How does a small helical protein grip a surface that is only partly greasy? The target, a bacterial DUF132-containing protein, offers isoleucine and tyrosine side chains set among lysines, an arginine and exposed backbone. A binder has to cover the nonpolar parts while giving each polar group a partner to replace the water it loses.

Target sequence: MTKVVLDTNVFVSAIITPQGKSARILRLVWEGKIQMVTSADIMSEIRDVLLYSKIRKYHLRTPEQIETYLEDVVGFSEVTCGQLKIDAVKSDPADNKIIECALEGNVDFIISGDRHLLNLINYQGIKIVAPSTFLESITD

Starting binder, a 94-residue minibinder: MTAREKLARLQEILDLALSGDPEKAEQGRREYEELAAEIEADPEDRELLRDVLYFVDMFIDDTGGDMDAEEARHWKRIFSSEFADAEEDIRRRQ

This is the structural model for those sequences.
Amino acid sequence: MTKVVLDTNVFVSAIITPQGKSARILRLVWEGKIQMVTSADIMSEIRDVLLYSKIRKYHLRTPEQIETYLEDVVGFSEVTCGQLKIDAVKSDPADNKIIECALEGNVDFIISGDRHLLNLINYQGIKIVAPSTFLESITD
Amino acid sequence: MTAREKLARLQEILDLALSGDPEKAEQGRREYEELAAEIEADPEDRELLRDVLYFVDMFIDDTGGDMDAEEARHWKRIFSSEFADAEEDIRRRQ
């Protein structure tokens, strides 16, 4: 089964744009067709962003609904322990935590639109691709 | 370039990305990367335009030609709101 890490932007885009490509990827996770891998640090960042007032006005979920949703996502995910620390992207701890999680989880893909991550292309055998590229790779 | 001029340029980049023309969309992506780097290099511009960049990043990453009319209207509403907020923030700093 294909294992993936989603960066924060992909996850948030899935919530605020339910017809978008990021939302389609999360649906594959829900359907058990791909395995999402995450960490407590990544989920905490996602929670903070979804609770931010500028983001909340676009998804209209209450804080309770956000917590319930994220608990469900964690339930379908493999959660890494967060012990690996690296500095693959200088001066960007948020990007490094994505790579750290992906390495600990031995994932196949990091799905991100972040130019810093995408510029790595491949990190230690892990492919780094945008949502559209990932979907094209599995569309058959 | 001033923050206001950078915001206006961001709007032009979004117009290219929304044009429906693959060459213009690719041009928009390239121009966005250059402008985003300029904004990130200036701490004041980074603070003023942070939210706009966040939404533009999500939009550009997610719109590889697969956006229907309802999704396009949704993004246009987001940008209208976020650009207005950024313009007000810039005005208050000047």

The binder meets the target mainly through its helices 3 and 4, and each candidate mutates the running best, initially the starting design. All structures and binding outcomes here are a model's predictions, not measurements.

## Candidate 1: D85Q

What does D85Q do in the binder's helix 4?

Prediction: The mutation is computed to be about neutral and is not kept. D85 forms salt bridges with target K54 and K57, whereas uncharged Q85 holds no lasting contact. Binder E82 also loses its bridge to K54. These ion pairs seem dispensable, perhaps because water competes well for them.

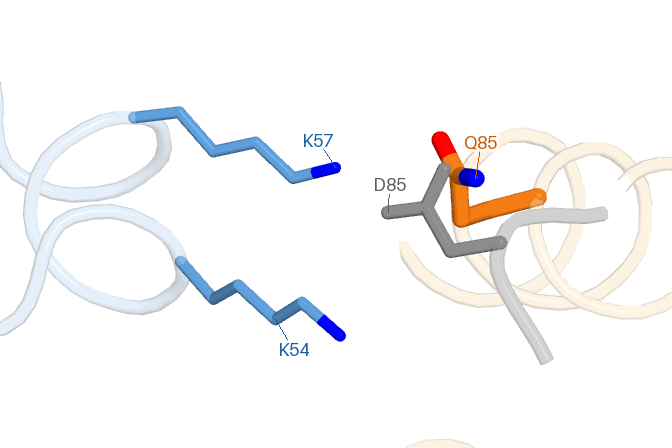
D85Q near target K54 and K57, with the old side chain gray, the new one orange and target residues blue. These views use one predicted model apiece and draw its polar contacts as dashes; the text goes by what most predictions agree on, which may be fewer bonds.

## Candidate 2: H74Y/W75S

How does H74Y/W75S fare in the same helix?

Prediction: The pair is computed to be unfavorable, and the model cannot place the binder reliably. In the running best, H74 hydrogen bonds to the backbone of target I16, and W75 rests against target T17. Tyrosine may be too long for the first role and serine too small for the second, but their effects cannot be separated.

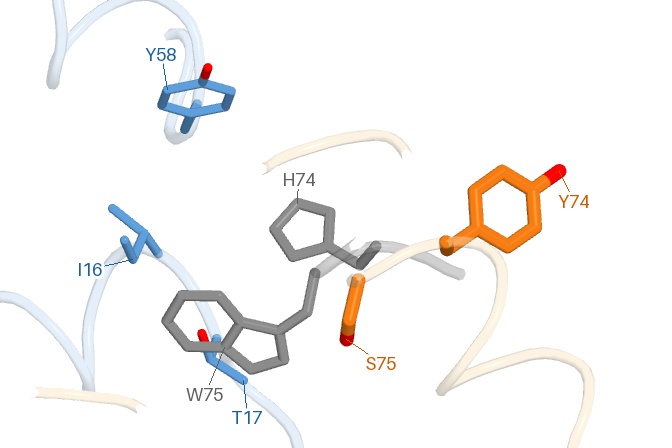
H74Y/W75S overlaid on the earlier pose, with target I16, T17 and Y58.

## Candidate 3: Y54D/D89S

What follows from Y54D/D89S, in helices 3 and 4?

Prediction: The computed effect is unfavorable, with no dependable binding mode. Binder Y54 hydrogen bonds to target N9 and lies against V49 and I55, while binder D89 has no lasting contact. Swapping a ring for a short, charged group beside nonpolar residues is the likelier cost.

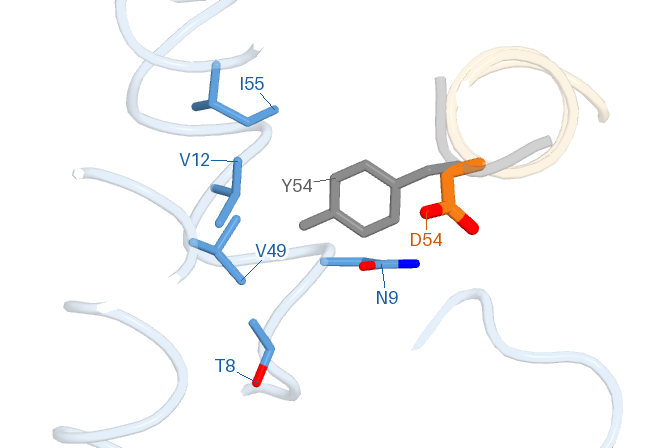
Y54D overlaid on the earlier pose, with target T8, N9, V12, V49 and I55.

## Candidate 4: E40K/E82H

How does the binder respond to E40K/E82H, in helices 2 and 4?

Prediction: Together they are computed to be unfavorable, leaving the binder's placement uncertain. E40 has no regular partner, but E82 pairs with target K54 and K57 and both hydrogen bonds to and leans on target Y58. A mostly neutral histidine would struggle to replace all that, though E40K may contribute.

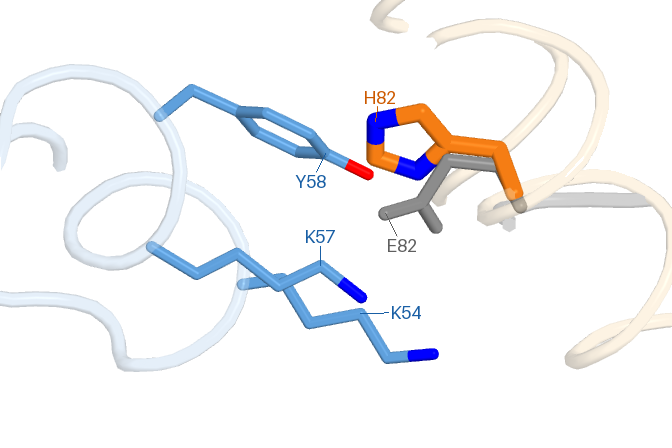
E82H overlaid on the earlier pose, with target K54, K57 and Y58.

## Candidate 5: E40N/D51R/E70S

What about E40N/D51R/E70S, spread over helices 2, 3 and 4?

Prediction: This set is computed to be unfavorable, and no trustworthy complex emerges. Binder D51 hydrogen bonds to target Y52 and sits against target K54, so an arginine could bring like charges together. E70 only grazes target Q19 and E40 has no firm contact, making D51R the main suspect.

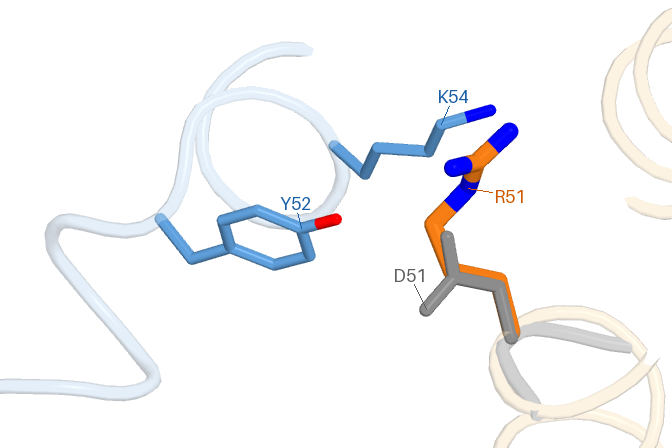
D51R overlaid on the earlier pose, with target Y52 and K54.

## Candidate 6: E82D

What happens with E82D, one methylene shorter in helix 4?

Prediction: The mutation is computed to be unfavorable, and the binding mode becomes uncertain. Aspartate keeps the charge, so charge alone is evidently insufficient. Glutamate's length probably lets it reach target K54, K57 and Y58 together; aspartate is also a poorer helix former.

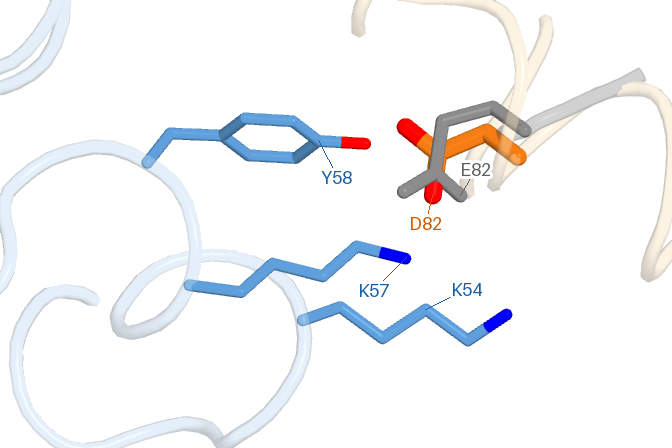
E82D overlaid on the earlier pose, with target K54, K57 and Y58.

## Candidate 7: M58T/D62N

How does M58T/D62N play out in helix 3?

Prediction: An unfavorable effect is computed, without a reliable arrangement of the two proteins. Binder M58 lies across target N9, V12, S13 and I16, and binder D62 hydrogen bonds to target S13 and S22, including the S22 backbone. Branched threonine may fit poorly, or asparagine may accept those bonds less well than a carboxylate.

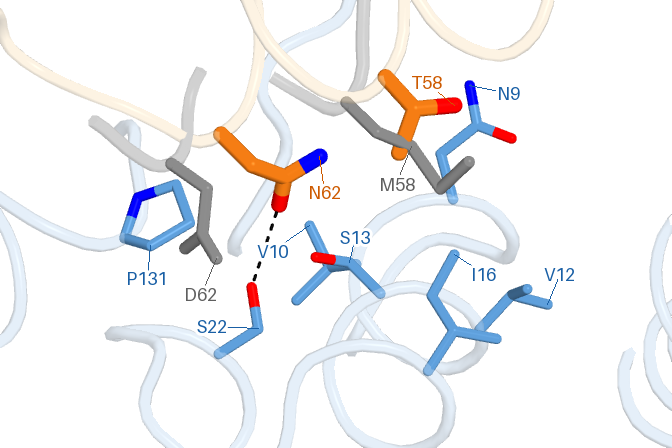
M58T/D62N with target N9, V10, V12, S13, I16, S22 and P131.

## Candidate 8: D51L/Y54F/H74F

What comes of D51L/Y54F/H74F, across helices 3 and 4?

Prediction: The trio is computed to be unfavorable, and the model finds no convincing fit. Each mutation removes a hydrogen-bonding group: binder D51 bonds to target Y52, Y54 to target N9, and H74 to the target I16 backbone. Added nonpolar surface apparently fails to compensate, although no single loss can be blamed.

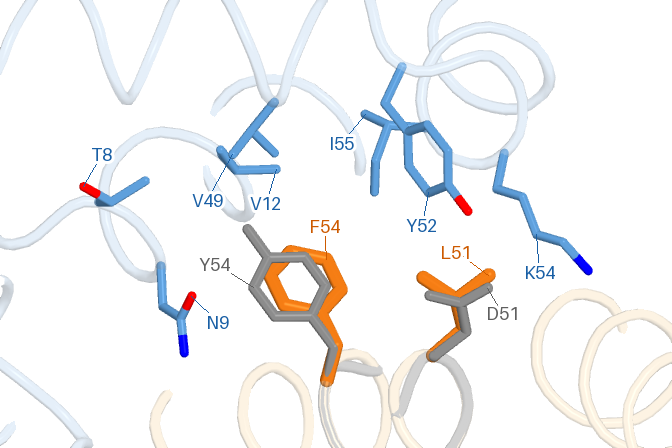
D51L and Y54F overlaid on the earlier pose, with target T8, N9, V12, V49, Y52, K54 and I55.

## Candidate 9: F55Y/H74Y/E82K

Where does F55Y/H74Y/E82K take helices 3 and 4?

Prediction: The combination is computed to be unfavorable, with the binder's position unresolved. Binder F55 nestles among target I16, I55 and Y58, where a hydroxyl may be unwelcome. H74Y removes the histidine that bonds to the target backbone, and E82K puts positive charge beside target K54 and K57. Any of these could matter.

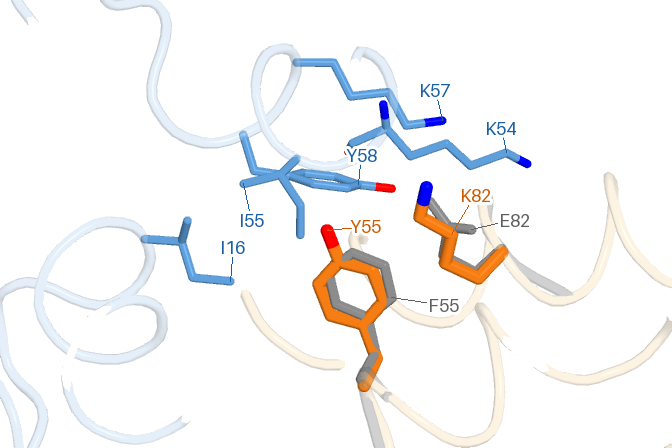
F55Y and E82K overlaid on the earlier pose, with target I16, K54, I55, K57 and Y58.

## Candidate 10: R50W/D57L/I78W

What does R50W/D57L/I78W bring to the same two helices?

Prediction: The computed outcome is unfavorable, and no well-defined complex results. Binder R50 hydrogen bonds to target Y52, binder D57 brushes target N9, and I78 fits against target Y58 while bonding to it through the binder backbone. Tryptophan could crowd that fit, but the lost polar groups are also possible causes.

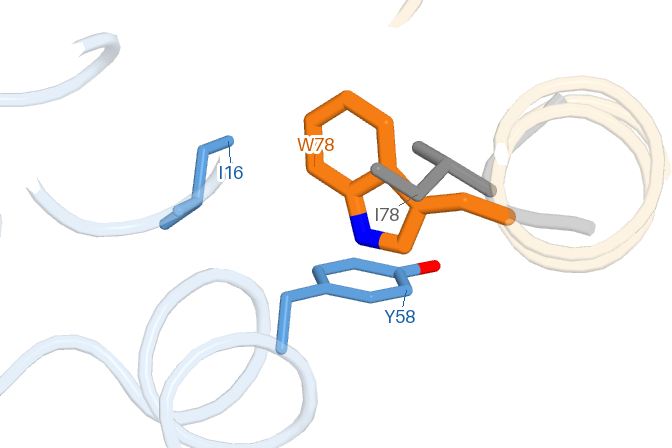
I78W overlaid on the earlier pose, with target I16 and Y58.

## Candidate 11: F55Y

What does F55Y do by itself in helix 3?

Prediction: Alone, it is computed to be unfavorable, again without a dependable placement. The only addition is a hydroxyl, on a ring surrounded by target I16, I55 and Y58. This patch probably lacks either the room or a hydrogen-bond partner for it.

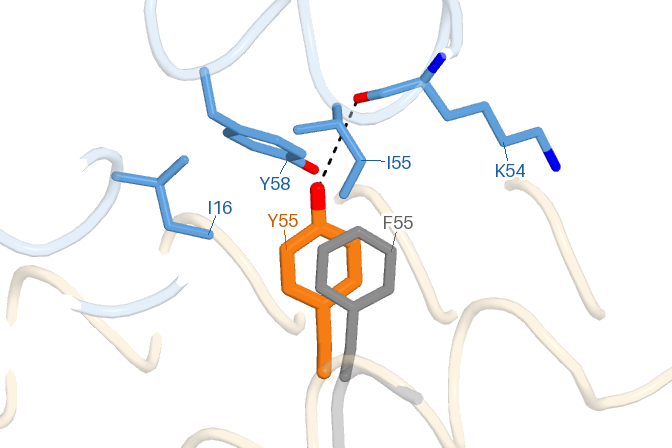
F55Y with target I16, K54, I55 and Y58.

## Candidate 12: R29D/E40D

How does R29D/E40D fare in helix 2?

Prediction: The pair is computed to be favorable and becomes the running best. Neither position holds a lasting target contact before or after, so direct contacts do not explain the gain. Elsewhere, binder D62 now touches target G20 and the binder T63 backbone bonds to target K21, while binder E33 leaves target R115 and Y54 leaves target V49. A more negative binder may suit this basic site.

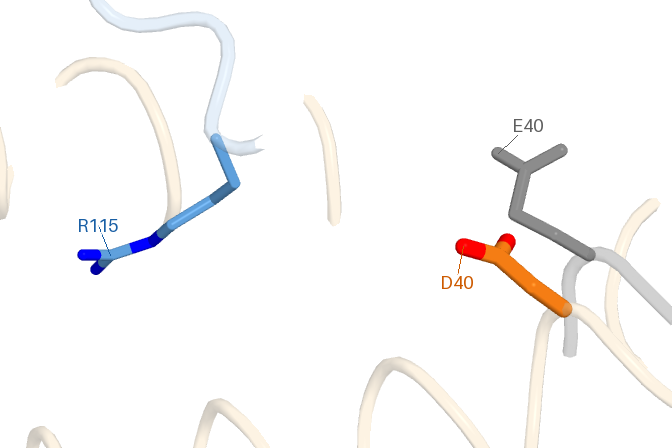
E40D with target R115.

## Candidate 13: D61N

What is the effect of D61N in helix 3?

Prediction: It is computed to be strongly favorable and joins R29D/E40D in the running best. D61 merely rests against target G113. N61 hydrogen bonds to the G113 backbone, adds packing with target L118 and A130, and bonds to target S132 through its own backbone. An amide can donate a hydrogen bond to a carbonyl, which a carboxylate cannot, and it may also avoid repulsion from target D114.

Nearby, binder A36 and L53 close onto target R115, and D40 bonds to target H116. These gains apparently outweigh several losses, including the hydrogen bond from binder Y54 to target N9.

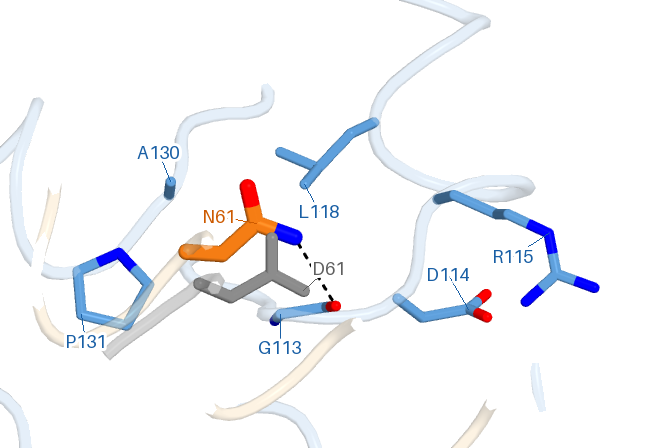
D61N with target G113, D114, R115, L118, A130 and P131.

## Candidate 14: G65V

What happens with G65V, in the loop between helices 3 and 4?

Prediction: A strongly unfavorable effect is computed. Neither residue has a lasting target contact, yet binder A36 and L53 come away from target R115, and D40 from target H116. Binder Y54 regains target N9 and I55, apparently to little avail. Glycine allows backbone angles that valine resists, so a strained loop may shift the helices.

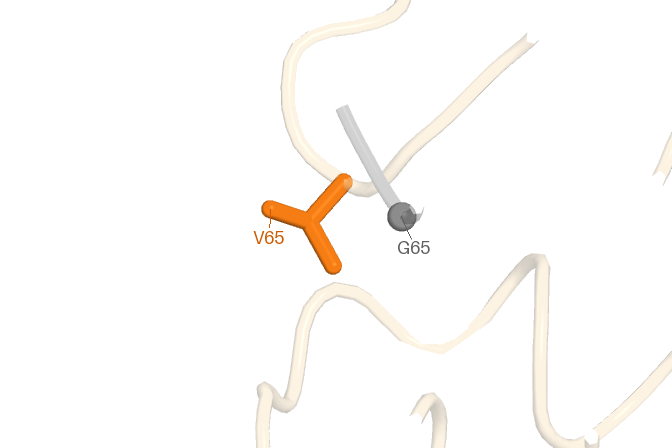
G65V, with no target residue close enough to be drawn.

## Candidate 15: M58N/F59A/M67P

How does M58N/F59A/M67P turn out, in helix 3 and the following loop?

Prediction: These mutations are computed to be unfavorable. M58 lies against target V12 and S13, whereas N58 only skims N9 and S13. Position 59 has no firm contact either way, and P67 newly brushes target K21. Binder A36 loses target R115, and D40 loses both its salt bridge to R115 and its bond to H116. F59A or M67P might disturb the binder's own structure, but neither is tested alone.

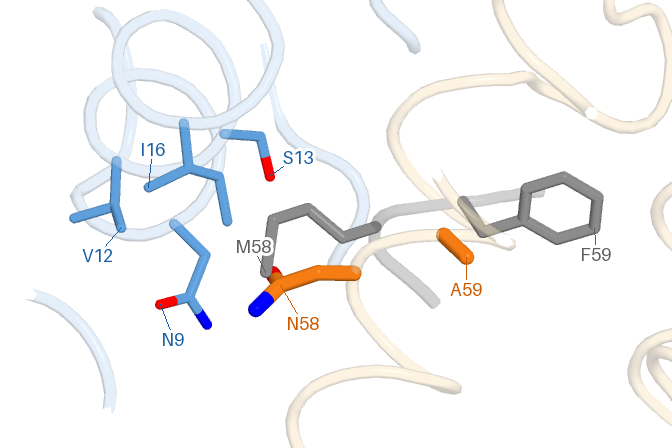
M58N and F59A with target N9, V12, S13 and I16.

## Candidate 16: Y54R/I78V

What results from Y54R/I78V, in helices 3 and 4?

Prediction: The pair is computed to be strongly unfavorable. Binder Y54 sits against target N9, while R54 makes only glancing contact with N9, V49, Y52 and I55. V78 still touches target Y58 but loses I78's backbone bond to it and its contact with target I16. Binder L53, W75 and S81 lose packing too, suggesting a generally looser fit.

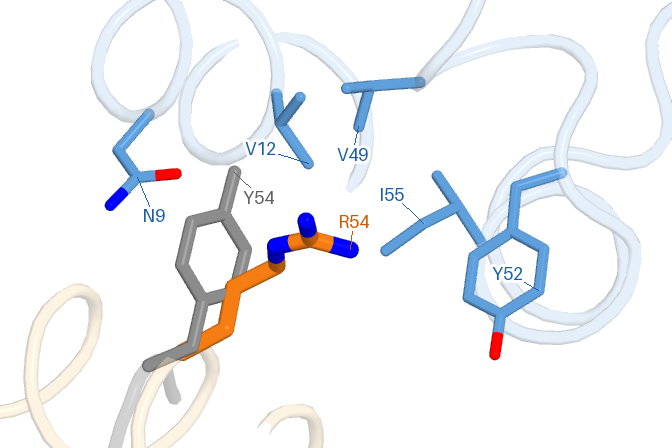
Y54R with target N9, V12, V49, Y52 and I55.

## Candidate 17: T2N/M58N/H74V

What does T2N/M58N/H74V do, at the N-terminus and in helices 3 and 4?

Prediction: This set is computed to be favorable and becomes the running best. V74 gives up histidine's bond to the target I16 backbone but packs against both I16 and T17, where H74 packed only against T17. Compact valine may suit this spot better than the rings tried earlier.

N58 trades methionine's packing for light contact with target N9, V12, S13 and G113, and binder position 2 has no lasting contact before or after. Binder F55 loses target I16, and D62 its bond to target S13. M58N appears in both a favorable and an unfavorable set, so its own effect is unresolved, and no single mutation can take the credit.

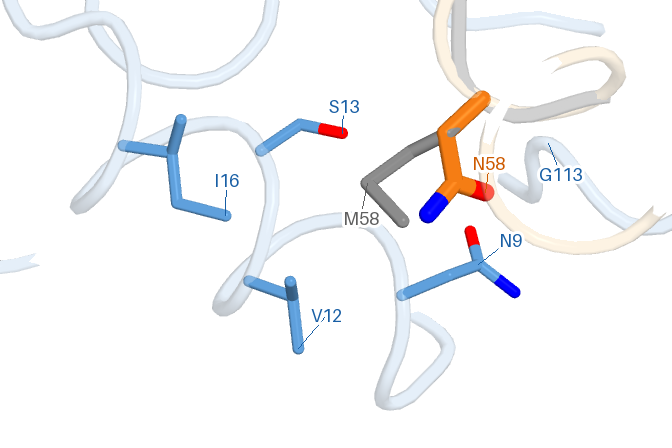
M58N with target N9, V12, S13, I16 and G113.

## The overall best

Candidate 17, carrying T2N/R29D/E40D/M58N/D61N/H74V, is the overall best. It is predicted to bind far better than the start, with a confidently modelled interface.

Final binder: MNAREKLARLQEILDLALSGDPEKAEQGDREYEELAAEIDADPEDRELLRDVLYFVDNFINDTGGDMDAEEARVWKRIFSSEFADAEEDIRRRQ

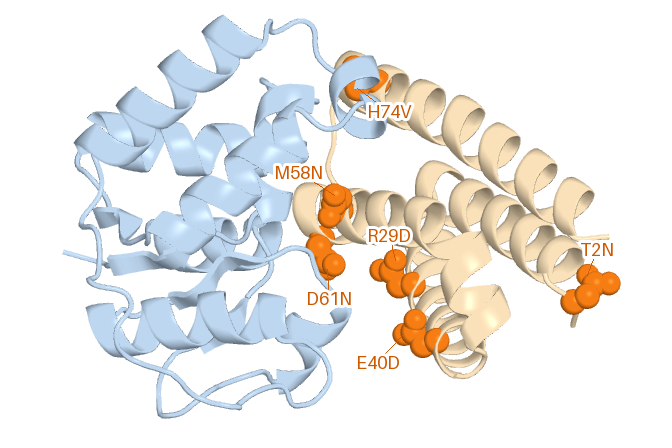
The final complex, with the target pale blue, the binder pale orange and side chains that differ from the start as orange spheres.

## What the target wants

The predictions most clearly favor asparagine at binder position 61, where it bonds to the target G113 backbone. Next to it, binder A36 and L53 pack against target R115, while D40 and D57 supply opposite charge.

Over the nonpolar patch, they favor F55 against target I55 and Y58, with I78 covering target I16 and Y58. V74 and W75 extend the cover to target T17, and Y54 rests on target N9, though these positions are only tested in combination.

Among the lysines, the modelled interface uses binder D51 at target K54, D62 and D66 around target K21 and S22, and a full-length glutamate at 82 reaching target K54, K57 and Y58. The charge at binder 85 appears optional.

The predictions argue against a hydroxyl on binder F55, a shortened E82 and valine in place of loop G65. Less certainly, they disfavor positive charge at binder 51 or 82, charged residues at 54, and larger rings at 74 or 78.